Student: Which surface of this Flavobacterium lipocalin family protein does the nanobody cover?

Tutor: A stretch of beta strands and neighbouring loops, mixing hydrophobic, polar and acidic side chains. All structures and binding outcomes here are computed, not measured.

Student: Here is the target: MIPLESKWDLVKVGTVVDGVENLTDPPQNASGCRKDYLDLKLDNTATMGDYDSTISACALTETKGIYSRSHNDLTISISGTTQVSDIMNLTNKELKLKNKATGVISVYSR

And the starting nanobody, our first lead: EVQLVESGGGVVQPGGSLRLSCVASRIIRRLYVVAWYRQTPGNQRDWLATITYNGATDYADSVKGRFTVSRDNAKNTVYLQMNSLRPEDTALYYCRDLYYDYWGQGTLVTVSS

Structure prediction before any mutation:
């Protein structure tokens, strides 16, 4: 069983346009800051990390909540907002999610 | 904590044009994948258009050819250019960041004689 629990660095974001995935690197990845991340812990806590590319220290803002998994559905609840994603791919190196409500595709690496 | 702010709504005659803007309330938050919606009283919000960070776009059939979504990443701003406006385009217009799932408060567009 490939573990879901990990700190996952965000490497691509996009959506499907005319049947084809249109994914790009997040702007933070090019700014010299560390990558934004999704940290899924064994105790079912979830943390989203966002590095501020507008300051030289790349200040980190974390927002915390919980997650659960049912088969290929990943539910994340942070700051009163719940999002359900399809786990489109999970390997030792990659987590690929598609938000069921918005269609946004997010690709993470570890 | 981060909110989207729509602007550019107003009253316009049929056949007129408006440009709406959408910006994050905090300049530090990048807009990744943004969509425009509209809502009439008593109805659900209707999806209109989506734009990705690199400018790929998709449109609802009801607005294709009349509305154009665009972005200026240097200004962290997304636009909705609305041309050939009709009375049925009267609605509250919202932008939505699809990655963080944030909504704006909306800007009102009224198309009337």
């Amino acid at each position: 069983m490939i573990p879901l629990e990990s700190k996952w660095d965000l490497v691509k974001v996009g959506t499907v346009v005319d049947g084809v995935e249109n994914l790009t690197d997040p702007p933070q990845n090019a700014s010299g800051c560390r990558k934004d991340y999704l940290d899924l812990k064994l105790d079912n806590t979830a943390t989203m990390g966002d590095y501020d590319s507008t300051i030289s220290a790349c200040a980190l803002t974390e927002t915390k909540g919980i997650y659960s998994r049912s088969h290929n559905d990943l539910t994340i609840s942070i700051s009163g907002t719940t999002q359900v994603s399809d786990i489109m791919n999970l390997t030792n190196k990659e987590l690929k999610l598609k938000n069921k409500a918005t269609g946004v595709i997010s690709v993470y690496s570890r | 904590e981060v909110q989207l702010v729509e602007s550019g709504g107003g009253v316009v005659q049929p056949g007129g044009s408006l440009r709406l803007s959408c910006v994050a309330s905090r300049i530090i938050r990048r807009l990744y994948v943004v969509a425009w919606y509209r809502q009439t009283p008593g109805n659900q919000r209707d999806w209109l258009a989506t734009i990705t960070y690199n400018g790929a776009t998709d449109y609802a059939d009801s607005v294709k050819g009349r509305f154009t979504v665009s972005r200026d990443n240097a200004k962290n701003t997304v636009y909705l250019q609305m041309n050939s406006l009709r009375p049925e385009d009267t609605a509250l217009y919202y932008c939505r960041d699809l990655y963080y799932d944030y909504w704006g408060q909306g800007t009102l567009v009224t198309v009337s004689s």

Numbering runs sequentially along each chain, without an antibody scheme. Briefly, what do you predict for L98I/Y99S and binding?

Tutor: Much weaker predicted binding. In the binder's CDR3, Leu98 lies against target Thr102 and Val104, while Tyr99 covers target Leu10, Val13 and Met48 and hydrogen-bonds to Tyr108. The variant has no reliable pose. Serine may leave that hydrophobic patch bare, though either substitution could be responsible.

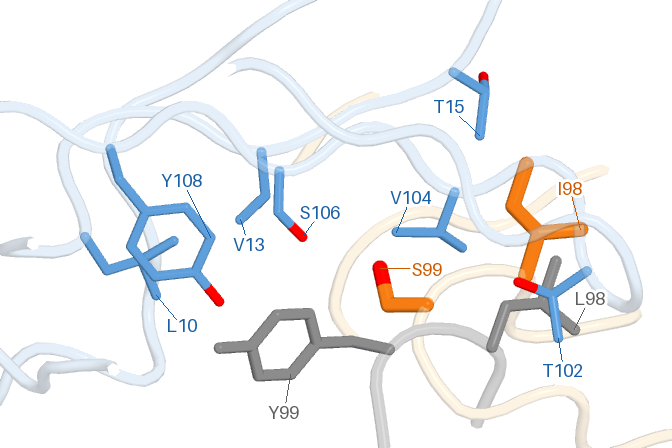
L98I/Y99S near target Leu10, Val13 and Val104, with old side chains gray, new ones orange and target residues blue. Throughout, dashed lines are the polar contacts of just the one model drawn; the discussion ignores those that don't recur across predictions.

Student: I28V/Y99N would impair recognition. True?

Tutor: True, predicted recognition falls sharply, with no dependable placement. Valine shortens CDR1's Ile28, which meets target Asp52, and polar asparagine probably replaces the ring at 99 poorly.

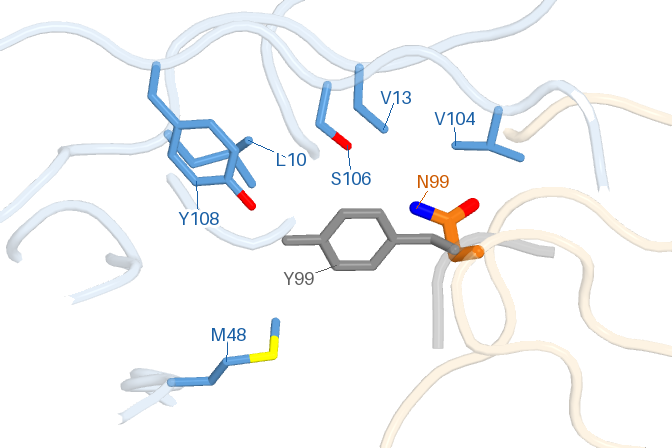
Y99N near target Leu10, Val13 and Met48.

Student: Should Y100A be considered a gain-of-binding variant?

Tutor: No, it is predicted to be neutral. Binder Tyr100 only grazes target Asp36, Asp50 and Gln83, so its ring seems dispensable here. Ala100 makes a backbone hydrogen bond to Gln83, without evident benefit.

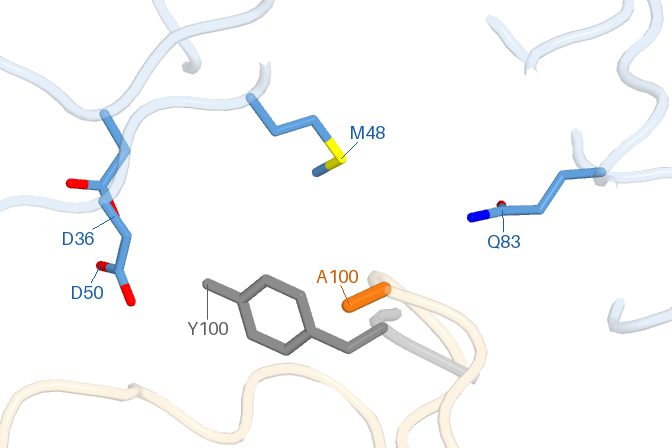
Y100A near target Asp36, Asp50 and Gln83.

Student: Tell me plainly whether R30K/R96Y helps or harms.

Tutor: It harms predicted binding badly. Binder Arg30 rests on target Pro27, and Arg96 skims Thr102. No credible complex emerges, and these modest contacts don't explain why.

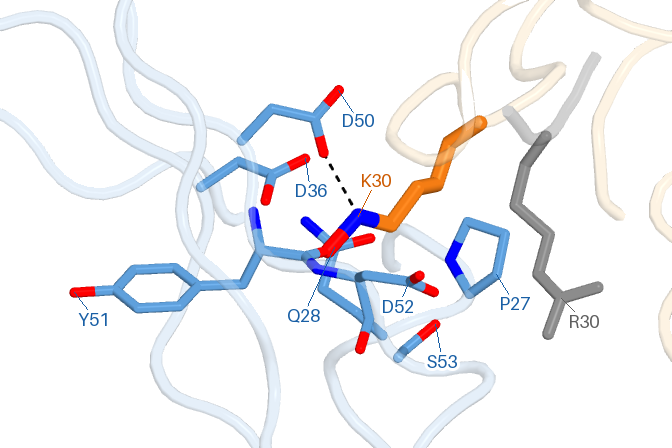
R30K near target Pro27, Gln28 and Asp52.

Student: And V33H?

Tutor: A large predicted loss, with no settled pose. CDR1's Val33 sits against target Gly14, Thr15 and Val104. A larger, polar histidine probably cannot fit so close to the strand.

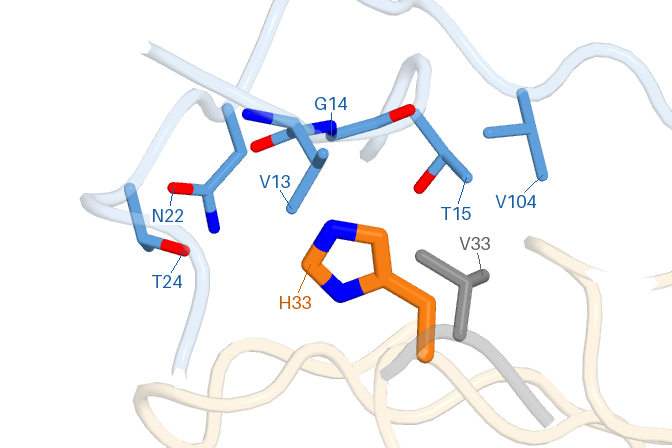
V33H near target Gly14, Thr15 and Val104.

Student: Suppose I say Y32F/Y99I impairs recognition.

Tutor: The prediction agrees: a severe loss, and an uncertain pose. Binder Tyr32 contacts target Val13, Pro26 and Pro27 and hydrogen-bonds to Gln28. Phenylalanine lacks its hydroxyl, while isoleucine at 99 is hydrophobic but has no ring. Either could matter.

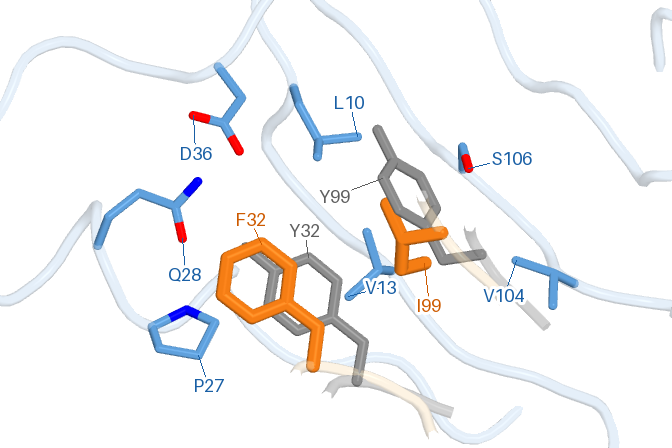
Y32F/Y99I near target Leu10, Val13 and Gln28.

Student: Does T50V/Y53N gain binding?

Tutor: No, it is predicted to lose binding. In CDR2, position 50 still brushes target Thr15 and position 53 still meets Pro27, though asparagine offers proline less surface than a ring does. Elsewhere, binder Tyr32 gains a hydrogen bond to target Asp36, but Ile28 leaves Asp52.

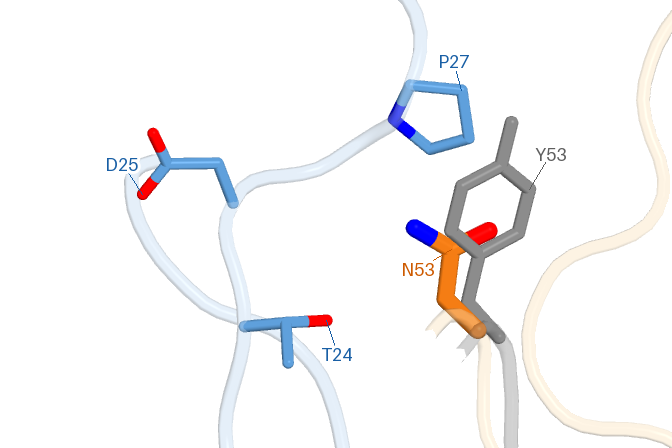
Y53N near target Thr24, Asp25 and Pro27.

Student: Does Y32P/Y99F help or harm?

Tutor: It helps predicted binding greatly and becomes the current lead. Binder Pro32 nestles against target Pro27 and Gln28, and Phe99 covers Leu10, Val13 and Val104. Both tyrosines' hydrogen bonds go, so neither appears essential. Proline may stiffen CDR1 while phenylalanine suits the hydrophobic patch, but the credit is shared.

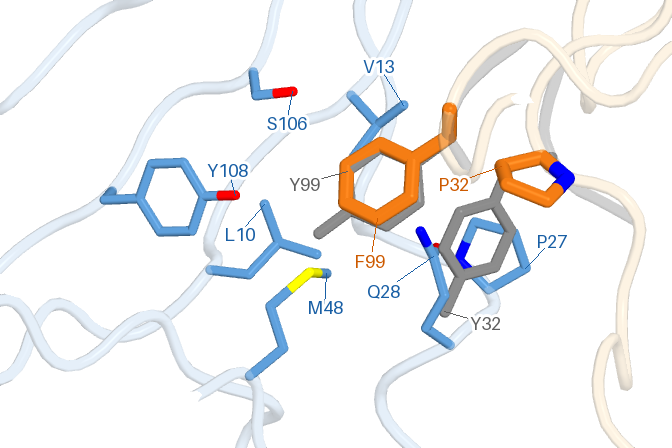
Y32P/Y99F near target Leu10, Val13, Pro27 and Gln28.

Student: Briefly, T52V/T57A and binding?

Tutor: Predicted binding improves, and both carry forward. Binder Thr52 hydrogen-bonds to target Asn22, whereas Val52 only brushes it and nearby strand residues. Position 57 skims Val17 either way. The contacts don't explain this gain.

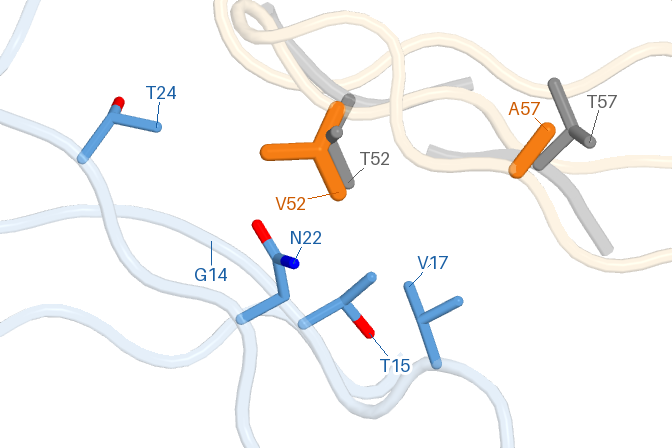
T52V/T57A near target Thr15, Val17 and Asn22.

Student: I27N would impair recognition. True?

Tutor: Not true; predicted recognition stays steady, and the lead stands. Binder Ile27 hardly reaches target Asp52 and Thr54, and asparagine makes no lasting contact, so little seems at stake.

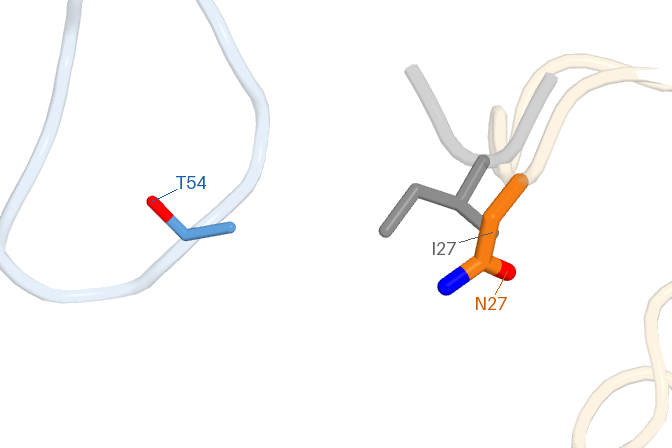
I27N near target Thr54.

Student: Would you call D101E a gain-of-binding variant?

Tutor: Yes, it gains predicted binding and becomes the current lead. CDR3's Asp101 only grazes target Gln83 and Thr102. Glutamate, one methylene longer, hydrogen-bonds to Gln83 and Asn99 and leans on Thr102, so reach probably explains it. Binder Ala56 also picks up target Asn22, while Val33 loses Thr15.

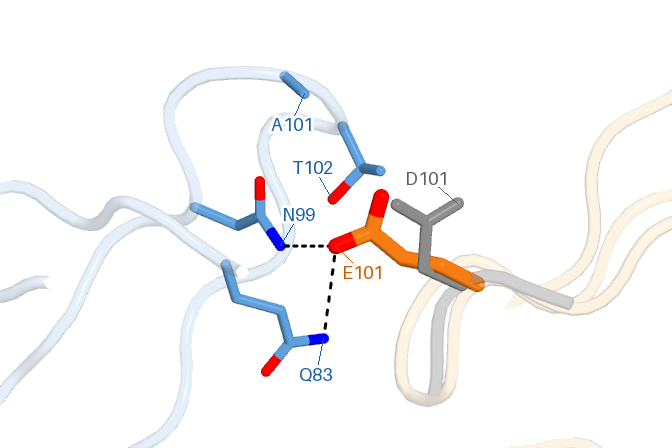
D101E near target Gln83, Asn99 and Thr102.

Student: Plainly, does L98F help or harm?

Tutor: It harms predicted binding. Binder Leu98 packs against target Thr102 and Val104, with a backbone hydrogen bond to Thr102. Phenylalanine keeps Val104 and reaches Asn99 but loses Thr102, suggesting its bulk displaces the loop. Binder Ile28 also loses Asp52.

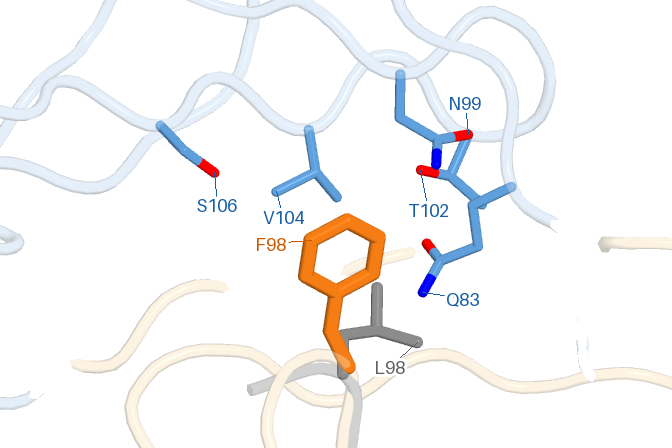
L98F near target Asn99, Thr102 and Val104, with the old binder laid onto the new pose.

Student: What about N54R/E101Q and binding?

Tutor: Predicted binding is impaired. In CDR2, Arg54 keeps target Thr24 but loses Asn54's hydrogen bond to Asn22. Neutral Gln101 bonds to target Gln83 but no longer to Asn99, and binder Phe99 loses a backbone hydrogen bond to Gln83. The loss could come from either site.

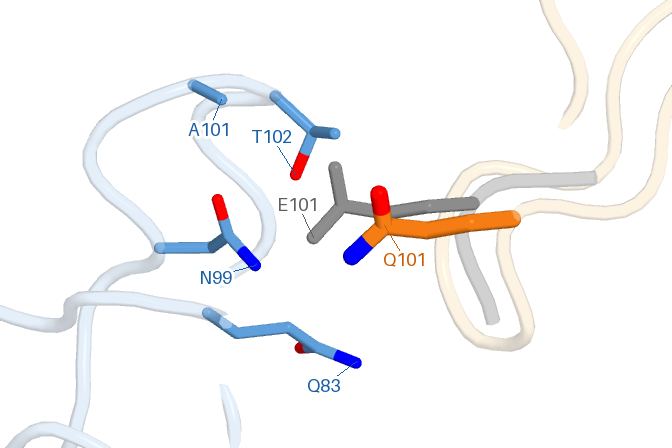
E101Q near target Gln83, Asn99 and Thr102.

Student: E101Y would impair recognition. Is that so?

Tutor: Yes, severely in the prediction. Tyrosine lies against target Thr81 and Gln83, giving up both of glutamate's hydrogen bonds, and binder Phe99's backbone bond goes too. Packing apparently cannot replace that polar network.

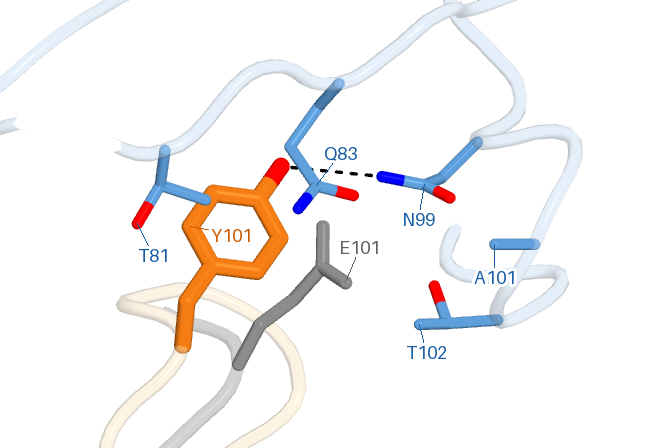
E101Y near target Thr81, Gln83 and Asn99.

Student: Should I28H count as a gain of binding?

Tutor: No, predicted binding is about level, so isoleucine stays. Binder Ile28 touches target Asp52 and Thr54. Histidine keeps only Thr54, while binder Pro32 picks up Val13. Losing Asp52 seems tolerable.

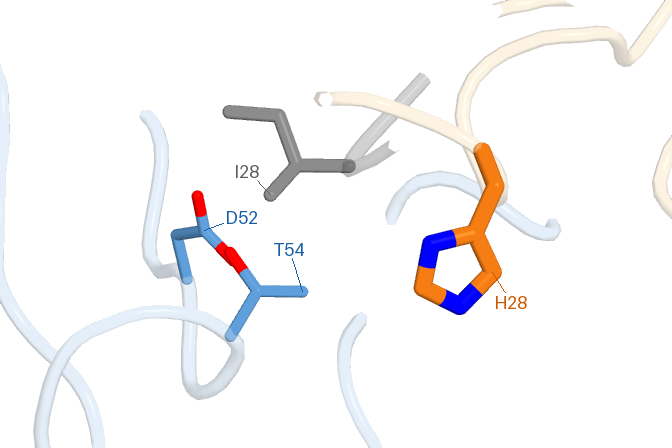
I28H near target Asp52 and Thr54.

Student: Tell me whether P32F/E101S helps or harms.

Tutor: It does heavy harm to predicted binding. Binder Phe32 meets target Val13 and Pro26 instead of Pro27 and Gln28. Ser101 scarcely reaches Gln83, and the hydrogen bonds from binder positions 99 and 101 vanish. That fits a need for reach at 101, though position 32 may contribute.

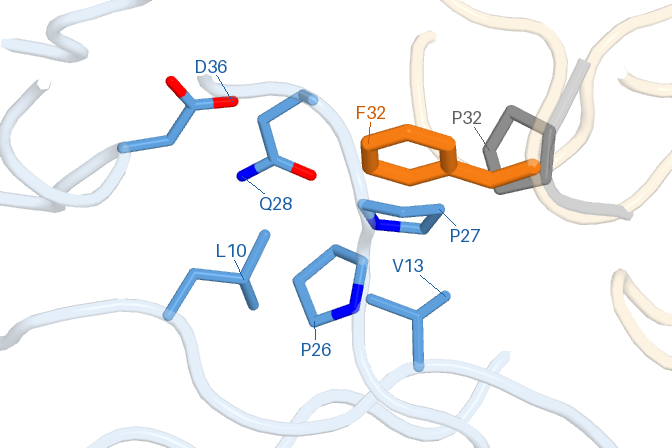
P32F near target Val13, Pro26, Pro27 and Gln28.

Student: In short, A56M/Y100F and binding?

Tutor: Weaker, by prediction. Binder position 56 still contacts target Val17 and Asn22, and position 100 keeps Gln28, which it meets in the current lead. Binder Arg29 gains a salt bridge to Asp52, but Ile28 loses Asp52 and Thr54. The binder may shift, though the cause is unclear.

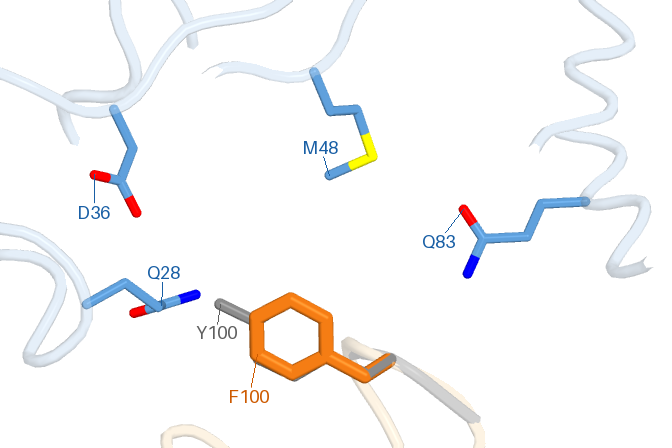
Y100F near target Gln28, Asp36 and Gln83.

Student: V33Y/Y100K would impair recognition. True?

Tutor: True, predicted recognition collapses, leaving no trustworthy pose. Tyrosine probably crowds target Gly14 and Val104 where binder Val33 fits, echoing histidine. Lysine replacing the ring beside target Gln28 may also hurt.

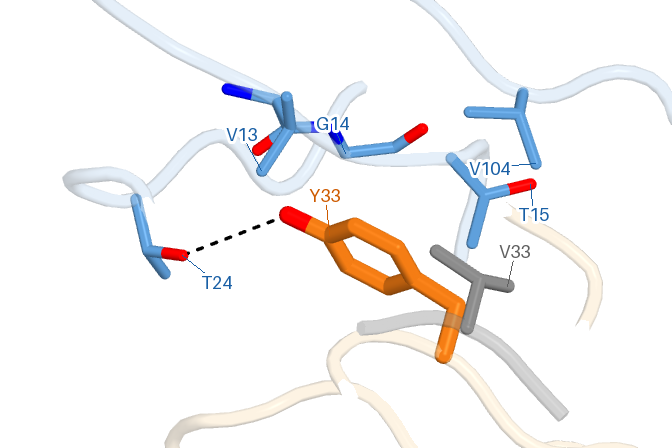
V33Y near target Gly14, Thr15 and Val104.

Student: Is Y53R/L98F a gain-of-binding variant?

Tutor: No, it loses much of its predicted binding and finds no convincing placement. Arginine replaces the binder's ring on target Pro27, and Phe98 was already unfavorable beside Thr102. The deeper loss suggests arginine adds to the damage.

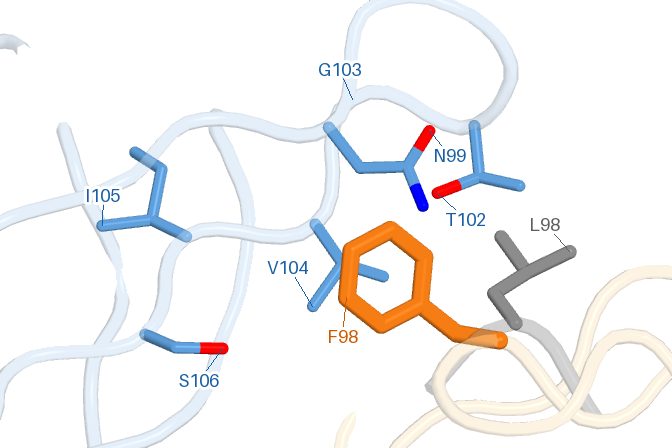
L98F near target Asn99, Thr102 and Val104, with the variant laid onto the earlier design's pose.

Student: Which design comes out best?

Tutor: The one carrying Y32P/T52V/T57A/Y99F/D101E, with a confidently modelled interface and far better predicted binding than the start: EVQLVESGGGVVQPGGSLRLSCVASRIIRRLPVVAWYRQTPGNQRDWLATIVYNGAADYADSVKGRFTVSRDNAKNTVYLQMNSLRPEDTALYYCRDLFYEYWGQGTLVTVSS

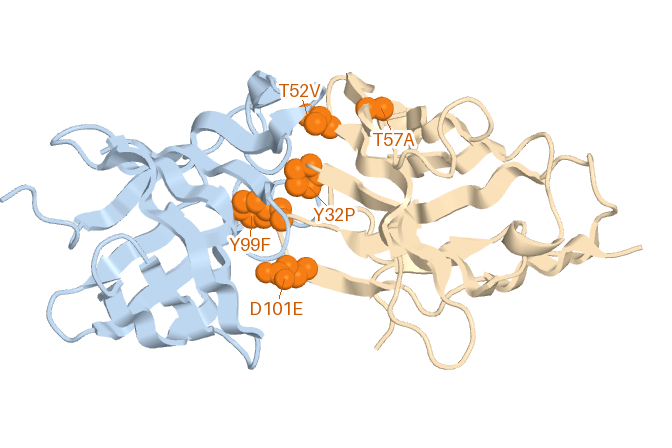
The final complex, target pale blue and binder pale orange, with side chains that differ from the start as orange spheres.

Student: So what does this target want from a binder?

Tutor: In CDR3, the predictions favor an aromatic ring at 99 over target Leu10, Val13 and Met48, leucine at 98 against Thr102 and Val104, and glutamate at 101 reaching Gln83 and Asn99. In CDR1, they favor compact valine at 33 over Gly14, and proline at 32 beside Pro27 and Gln28, though proline's gain comes paired with Phe99. In CDR2, they lean toward keeping Tyr53 on Pro27, Asn54 bonded to Asn22 and Ala56 on Val17, on evidence from paired substitutions. Binder positions 27 and 28 look more forgiving.

They disfavor rings at 33 and 98, anything at 101 that loses the twin hydrogen bonds and, less certainly, small or polar replacements for the ring at 99.